The target is gamma-glutamylaminecyclotransferase.

Target sequence: NSIDMTHIFVYGTLKRGQPNHYRMFLTVPTASAEFSGLAACTVQKYPLVIATQHNIPFLGSIPGDGHRVQGEIYKVDDQMLNFLDDFEQCTRGARSLVEVMEVAKDLKAGSTAEAVRLQHTDPTSPDWPSLPTYENYDARGAHRLEYVPREAR

Starting binder: QKLTLELKFPANTPIEIGEELLAFFREHLRQGDYSPFLPLDISPEEKREKLKEAIRKTERFIERKRNQ

Predicted complex (target, then binder):
């Protein structure tokens, strides 16, 4: 089988325990047969903010400010990647890369990889750089900015 | 594209994820919120049945992991 697999980095609603994590287990006909989730964080600091009226987590595109963001790496095939792209309503053809490192085992600590982040645009509000930044997104966190699912909008 | 959404647990999935998803699906069923299956072009009643099936699949997954 020559199916290519892509490493994606999820830092928001697709993370374990977050509102859209279930989507990682919905299959299209060729979904991966082996669980691939790994705890990871970004190598550089990024501003992770919660923005828009729907309280959507955005990983700011310019490193430097904020935190080394906590998330997860999954290995997905093209069909799952397209499924997740449709869900995220991403701009077709322009997928951002982020350098990440695995956190789960000391033996693999410090290993880095490039992973695709599905949401690659900044919030459109010009005030977004002044929003609070987070190291670890939690939809039910102390910020009280509860995520509004796409289906509830 | 023809979309078929089925809940499947890949090999080596931690049982804790099953427990978390079970709670998630049960809460949605209790609230009448079938949004996890909204992309399917099927009736709300069929979406409700898909959600019940997801719950049963998750329960079976957890049972299998407990018996290992």
């Amino acid at each position: 089988n020559s199916i290519d697999m892509t490493h994606i980095f999820v830092y928001g609603t697709l993370k374990r325990g977050q509102p859209n994590h279930y989507r990682m287990f919905l299959t299209v006909p060729t979904a991966s047969a082996e669980f691939s989730g790994l705890a990871a964080c970004t190598v550089q600091k990024y501003p992770l903010v919660i923005a828009t009226q729907h309280n959507i987590p955005f990983l700011g595109s310019i490193p430097g400010d904020g935190h080394r963001v906590q998330g997860e790496i999954y290995k997905v095939d093209d069909q799952m990647l397209n499924f997740l792209d449709d869900f995220e309503q991403c701009t077709r053809g322009a997928r951002s890369l982020v350098e990440v490192m695995e956190v789960a085992k000391d033996l693999k600590a410090g290993s880095t990889a490039e992973a695709v982040r599905l949401q690659h645009t900044d919030p459109t509000s010009p005030d977004w750089p002044s929003l609070p930044t987070y190291e670890n997104y939690d939809a039910r966190g102390a910020h009280r900015l509860e995520y509004v699912p796409r289906e509830a909008r | 594209q023809k979309l078929t959404l089925e809940l499947k647990f890949p090999a080596n999935t931690p049982i804790e994820i099953g427990e978390e998803l079970l709670a998630f699906f049960r809460e949605h069923l209790r609230q009448g919120d079938y949004s996890p299956f909204l992309p399917l072009d099927i009736s709300p009643e069929e979406k409700r049945e898909k959600l019940k099936e997801a719950i049963r699949k998750t329960e079976r997954f957890i049972e299998r992991k407990r018996n290992q």

All structures and binding outcomes here are computed predictions, with no experimental measurement behind them.

## Trial 1: Q1→G and L5→F

Binder Q1 grazes target D86, and binder L5 rests on target F83. With Q1→G and L5→F, predicted affinity holds steady, and the starting binder remains the working design. G1 makes no lasting contact, while F5 reaches target L26 as well as F83. Binder E6 loses a backbone hydrogen bond with target T27, which may offset the added packing.

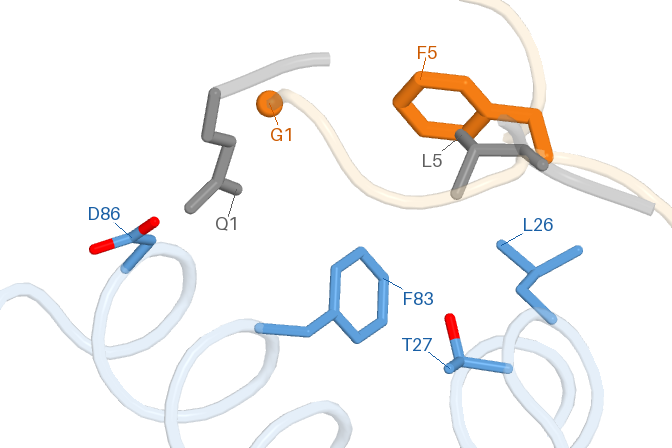
Q1→G and L5→F near target L26, T27, F83 and D86, with old side chains gray, new ones orange and target residues blue. In every panel, a dashed line is a polar contact in that particular model; the text counts only contacts that most of the models share.

## Trial 2: K8→L

Binder K8 lies against target T27 and forms a backbone hydrogen bond with target F25. If K8→L is introduced, binding is predicted to weaken sharply. No reliable complex emerges, so contacts cannot explain the loss, although this loop position may prefer a polar side chain.

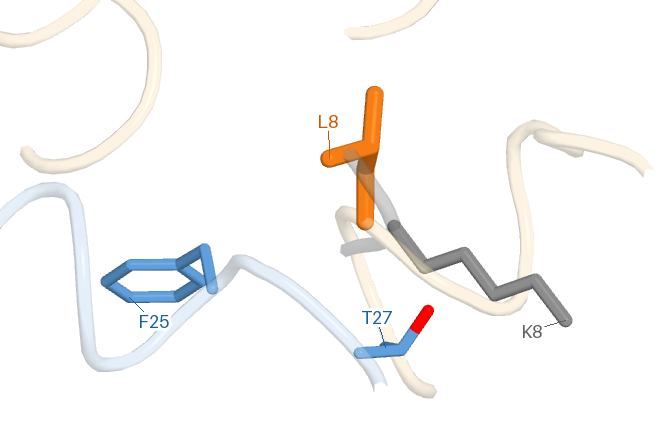
K8→L overlaid on the earlier pose, with target F25 and T27.

## Trial 3: A11→E and L21→F

Binder A11 pairs its backbone with target A33 and F35, while L21, in the binder's first helix, contacts target Y22 and F25. The binder bearing A11→E and L21→F is predicted to engage the target far less tightly than the working design does. Its placement is uncertain, and either the new charge or the bulkier ring could be responsible.

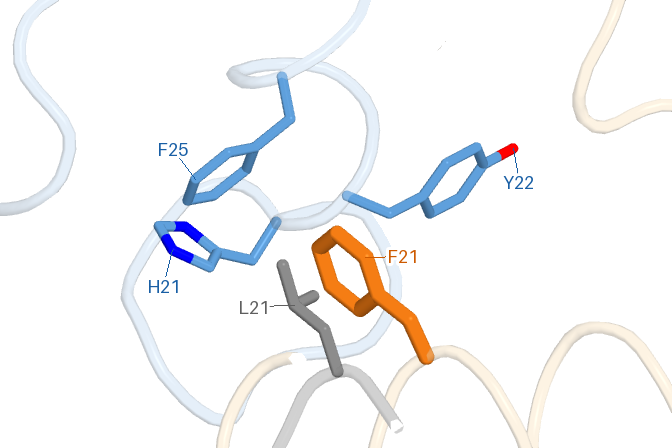
L21→F with target H21, Y22 and F25.

## Trial 4: L7→E

Binder L7 sits in a loop against target F25. The binder with L7→E is expected to bind much less avidly than the working design. It finds no dependable pose, plausibly because a carboxylate is costly to bury against a phenyl ring.

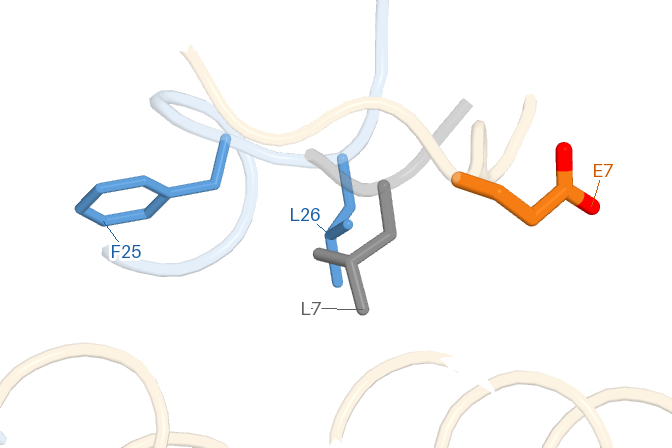
L7→E with target F25 and L26.

## Trial 5: A11→Q

Binder A11 holds target A33 and F35 through backbone hydrogen bonds. Relative to the working design, A11→Q gives a roughly equivalent predicted binder and is not kept. Both bonds persist, though binder F25 loses contact with target Y22. Bonds made by the main chain probably leave some freedom in the choice of side chain.

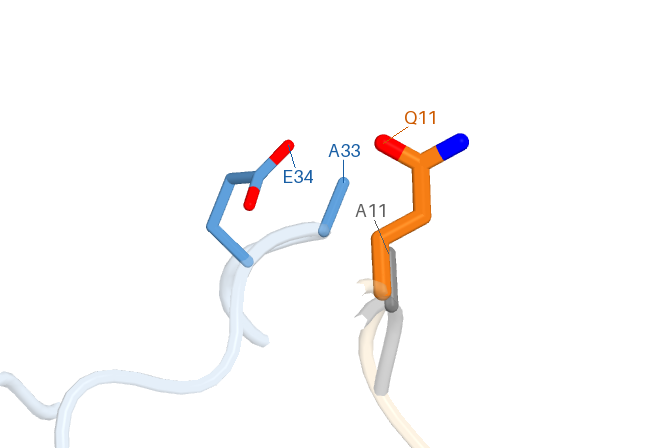
A11→Q with target A33 and E34.

## Trial 6: N12→K

Binder loop residue N12 only brushes target E34 and F35. There is reason to expect that N12→K makes binding much weaker. No credible complex forms, even though lysine might have paired with target E34. Asparagine's compact amide may matter more here than complementary charge.

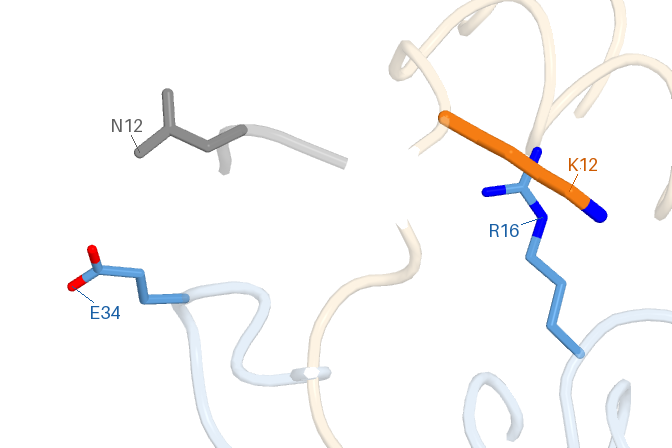
N12→K overlaid on the earlier pose, with target R16 and E34.

## Trial 7: P14→L

Binder P14, just ahead of the first helix, rests on target F35. When the binder is modified through P14→L, its predicted affinity falls steeply and its placement becomes uncertain. Since leucine is also nonpolar, the loss may reflect proline's compact shape or its restraint of the backbone.

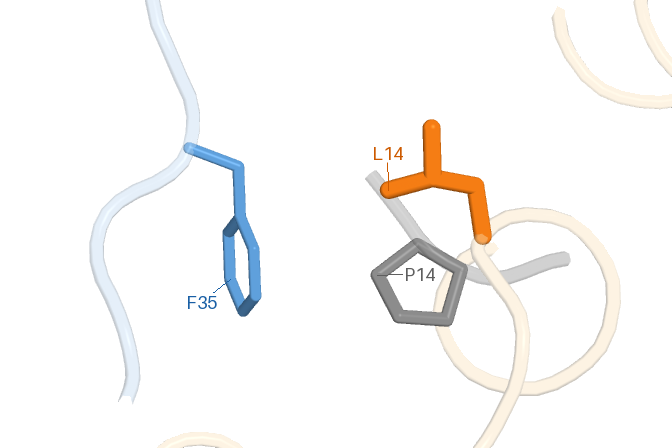
P14→L overlaid on the earlier pose, with target F35.

## Trial 8: P14→Y

The replacement P14→Y puts an aromatic ring where the binder's proline meets target F35. If it is introduced, binding is predicted to weaken greatly. No well-defined complex results, suggesting that possible ring stacking cannot substitute for proline's geometry.

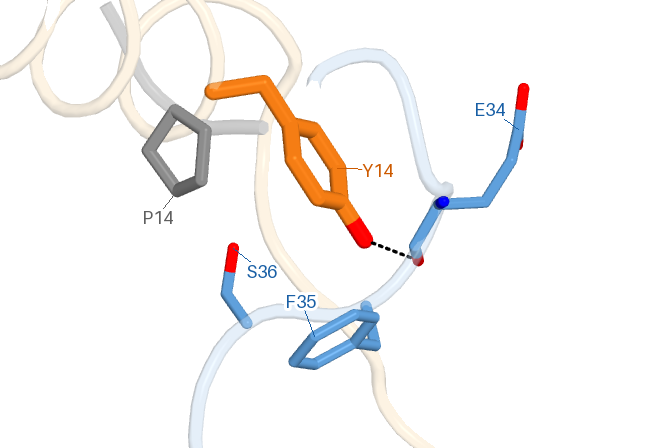
P14→Y with target E34, F35 and S36.

## Trial 9: T13→S

Binder loop residue T13 touches target F25 and F35. The binder bearing T13→S is predicted to engage the target far less tightly than the working design does, and has no settled pose. Serine retains the hydroxyl but lacks the methyl group, which may fill space beside the rings or steady the loop.

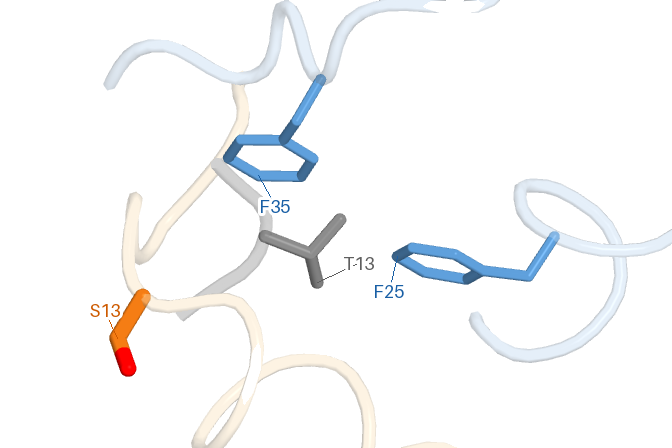
T13→S overlaid on the earlier pose, with target F25 and F35.

## Trial 10: F9→H

Binder F9, in the same loop, leans on target F25. The binder with F9→H is expected to bind far less avidly than the working design. Its contacts cannot be assigned reliably, but histidine's ring is probably too polar for this spot.

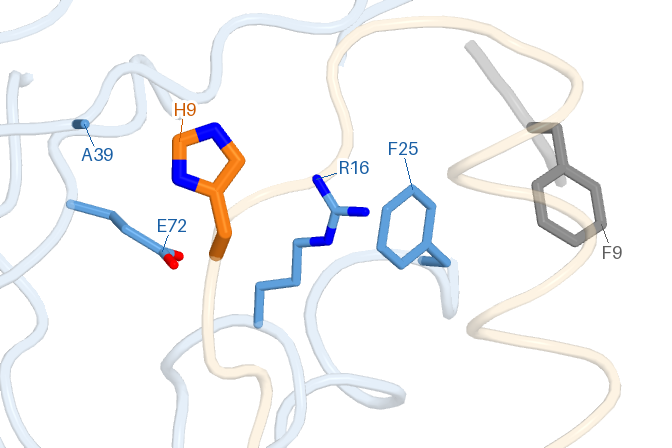
F9→H overlaid on the earlier pose, with target R16, F25, A39 and E72.

## Trial 11: N12→L

The replacement N12→L puts a nonpolar side chain where the binder lightly touches target E34 and F35. Relative to the working design, it makes a far poorer predicted binder, with no trustworthy pose. Together with the lysine result, this suggests that asparagine supplies a particular hydrogen bond or loop conformation.

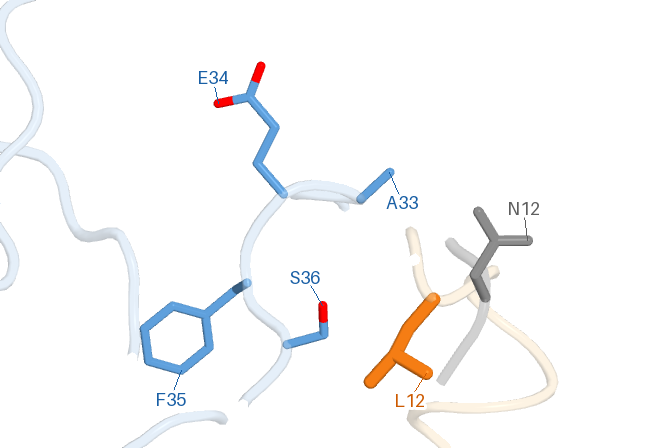
N12→L with target A33, E34, F35 and S36.

## Trial 12: K8→N

Binder K8 contacts target T27 and bonds to the backbone of target F25. There is reason to expect that K8→N makes binding stronger, and this variant becomes the working design. N8 keeps the backbone bond but no longer lies against target T27. Binder F24 gains contact with target P19, while binder E6 loses a backbone bond to target T27. These exchanges do not clearly explain the gain, but a short polar side chain may suit the loop better than lysine or leucine.

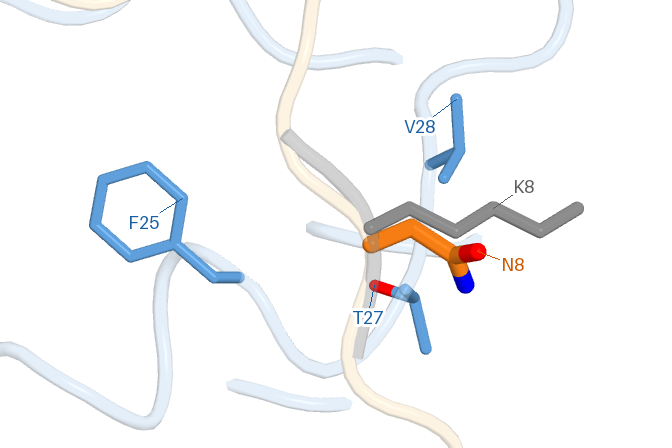
K8→N with target F25, T27 and V28.

## Trial 13: F9→I

The replacement F9→I exchanges the binder ring beside target F25 for a branched aliphatic group. Predicted affinity holds steady, and the working design retains F9. I9 still meets target F25, binder L5 and E6 gain contacts with target T27, and binder F24 leaves target P19. Nonpolar character appears to matter more here than aromaticity.

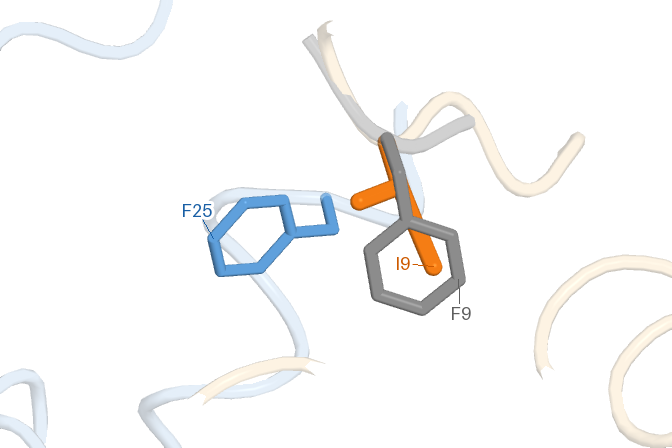
F9→I with target F25.

## Trial 14: F9→Q

The replacement F9→Q places an amide at the same contact with target F25. If it is introduced, binding is predicted to weaken severely. No convincing complex remains, which, as with histidine, is consistent with a need for hydrophobic packing.

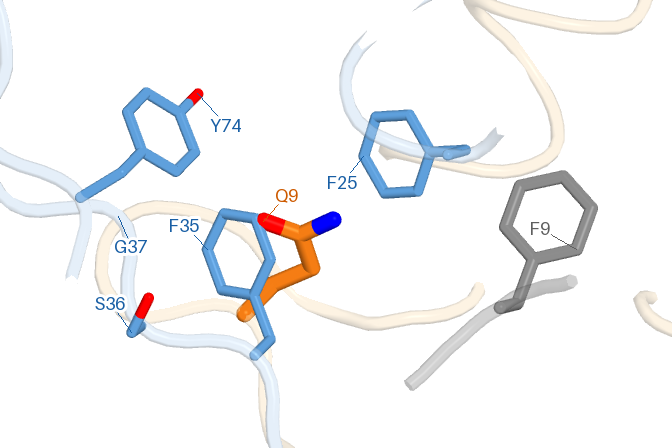
F9→Q overlaid on the earlier pose, with target F25, F35, S36, G37 and Y74.

## Trial 15: F9→I and A54→I

Binder F9 touches target F25, whereas A54, in the binder's second helix, has no stable target contact. The binder bearing F9→I and A54→I is predicted to engage the target about as tightly as the working design does, and the pair is not kept. I9 preserves its contact, I54 reaches target L26, and binder L5 and E6 add contacts around target T27 and P29. Packing is lost between binder P10 and target E34 and between binder E20 and target R16, perhaps cancelling the gains.

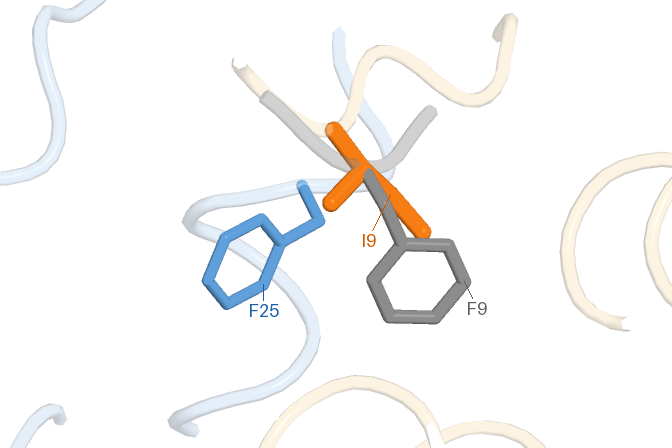
F9→I, from the paired replacement, with target F25.

## Trial 16: E16→Y

Binder E16, in the first helix, skims target R16. The binder with E16→Y is expected to bind less avidly than the working design. Y16 does settle against target R16, but binder F9 and T13 lose target F25, and binder I17 loses target H21. The new contact seems to come at the expense of more central packing.

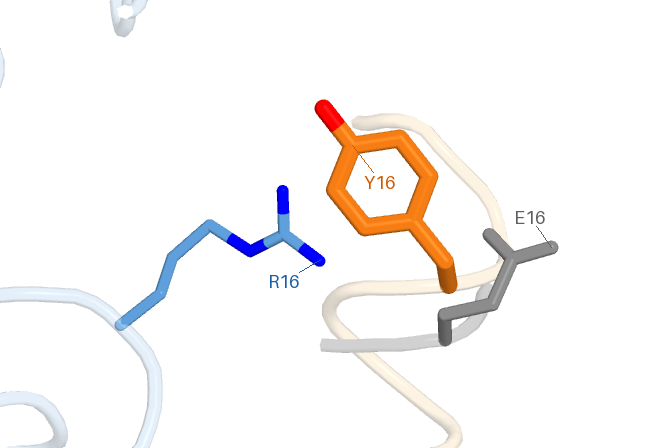
E16→Y with target R16.

## Trial 17: L7→P

Binder L7 adjoins target F25. Relative to the working design, L7→P makes a poorer predicted binder. P7 touches target L26 instead, binder F9 and T13 part from target F25, and binder I17 parts from target H21. Proline avoids glutamate's charge, but probably lacks leucine's reach and bends the loop unfavorably.

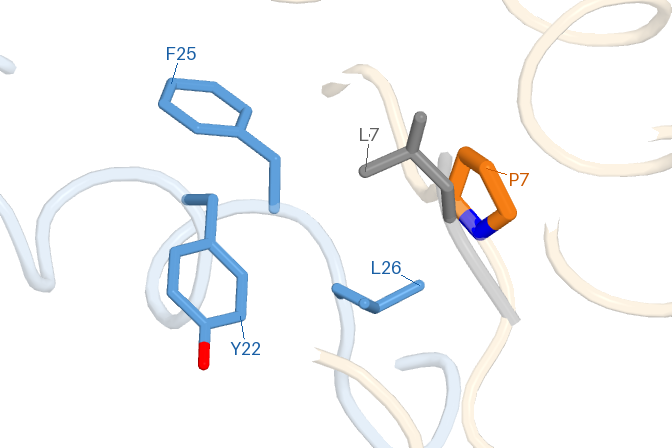
L7→P with target Y22, F25 and L26.

## Trial 18: L38→A and A54→I

Binder loop residue L38 lies against target E151, while binder A54 makes no persistent contact. There is reason to expect that L38→A with A54→I makes binding much stronger, and both enter the working design. A38 still touches target E151, and I54 meets target L26. Binder L5 gains contact with target T27, and binder E6 bonds to that residue's backbone and touches target P29. Binder T13, E20 and F24 lose packing against target F25, R16 and P19, respectively.

Isoleucine plausibly covers a hydrophobic patch, while alanine reduces nonpolar bulk beside a charged residue. Neither can take sole credit, since A54→I brings no gain alongside F9→I and L38→A is not tested alone.

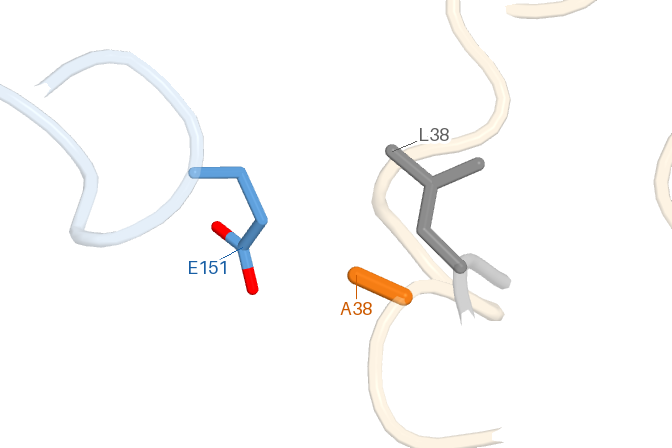
L38→A with target E151.

## Trial 19: L21→K

Binder L21 nestles against target Y22 and F25. When the binder is modified through L21→K, its predicted affinity falls sharply, and leucine is retained. No reliable pose is found, probably because a charge is poorly accommodated against these aromatic rings.

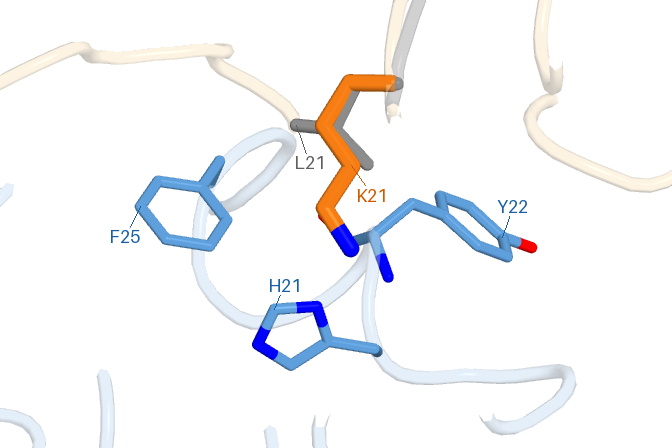
L21→K overlaid on the earlier pose, with target H21, Y22 and F25.

## What the predictions favor

The best design comes from trial 18 and carries K8→N, L38→A and A54→I. It is predicted to bind far better than the starting binder, through a confidently modelled interface.

Final binder: QKLTLELNFPANTPIEIGEELLAFFREHLRQGDYSPFAPLDISPEEKREKLKEIIRKTERFIERKRNQ

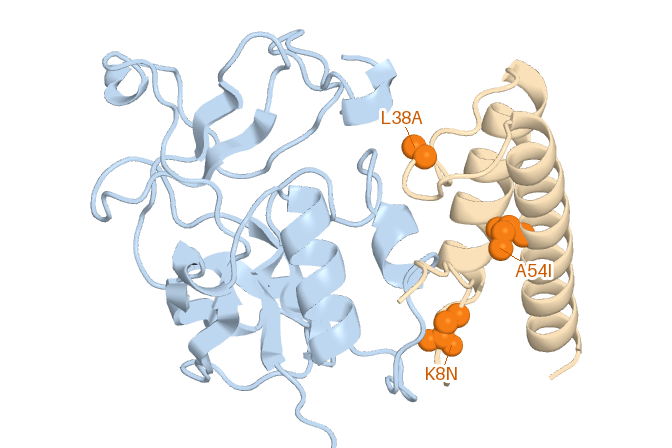
The final complex, with the target pale blue, the binder pale orange and side chains that differ from the start as orange spheres.

The predictions favor nonpolar cover for target Y22, F25, L26 and F35. Binder L7, F9, P10, I17 and L21 surround target F25, and binder L21, F24 and F25 meet target Y22. Leucine is preferred at binder positions 7 and 21, while position 9 accepts phenylalanine or isoleucine. Isoleucine at position 54, against target L26, is favored in combination with alanine at position 38, beside target E151.

Polar contacts appear to hold this packing in register. Binder E6, N8 and A11 bond to the target backbone, binder N12 hydrogen-bonds to target E34, and binder E20 forms a salt bridge with target R16. Asparagine is the best residue tried at binder position 8, and position 11 tolerates alanine or glutamine.

The predictions disfavor charged or polar replacements at binder positions 7, 9 and 21, along with proline at 7, leucine at 8 and tyrosine at 16. They also favor leaving binder N12, T13 and P14 intact, since even the loss of one methyl group from this stretch greatly weakens modelled binding.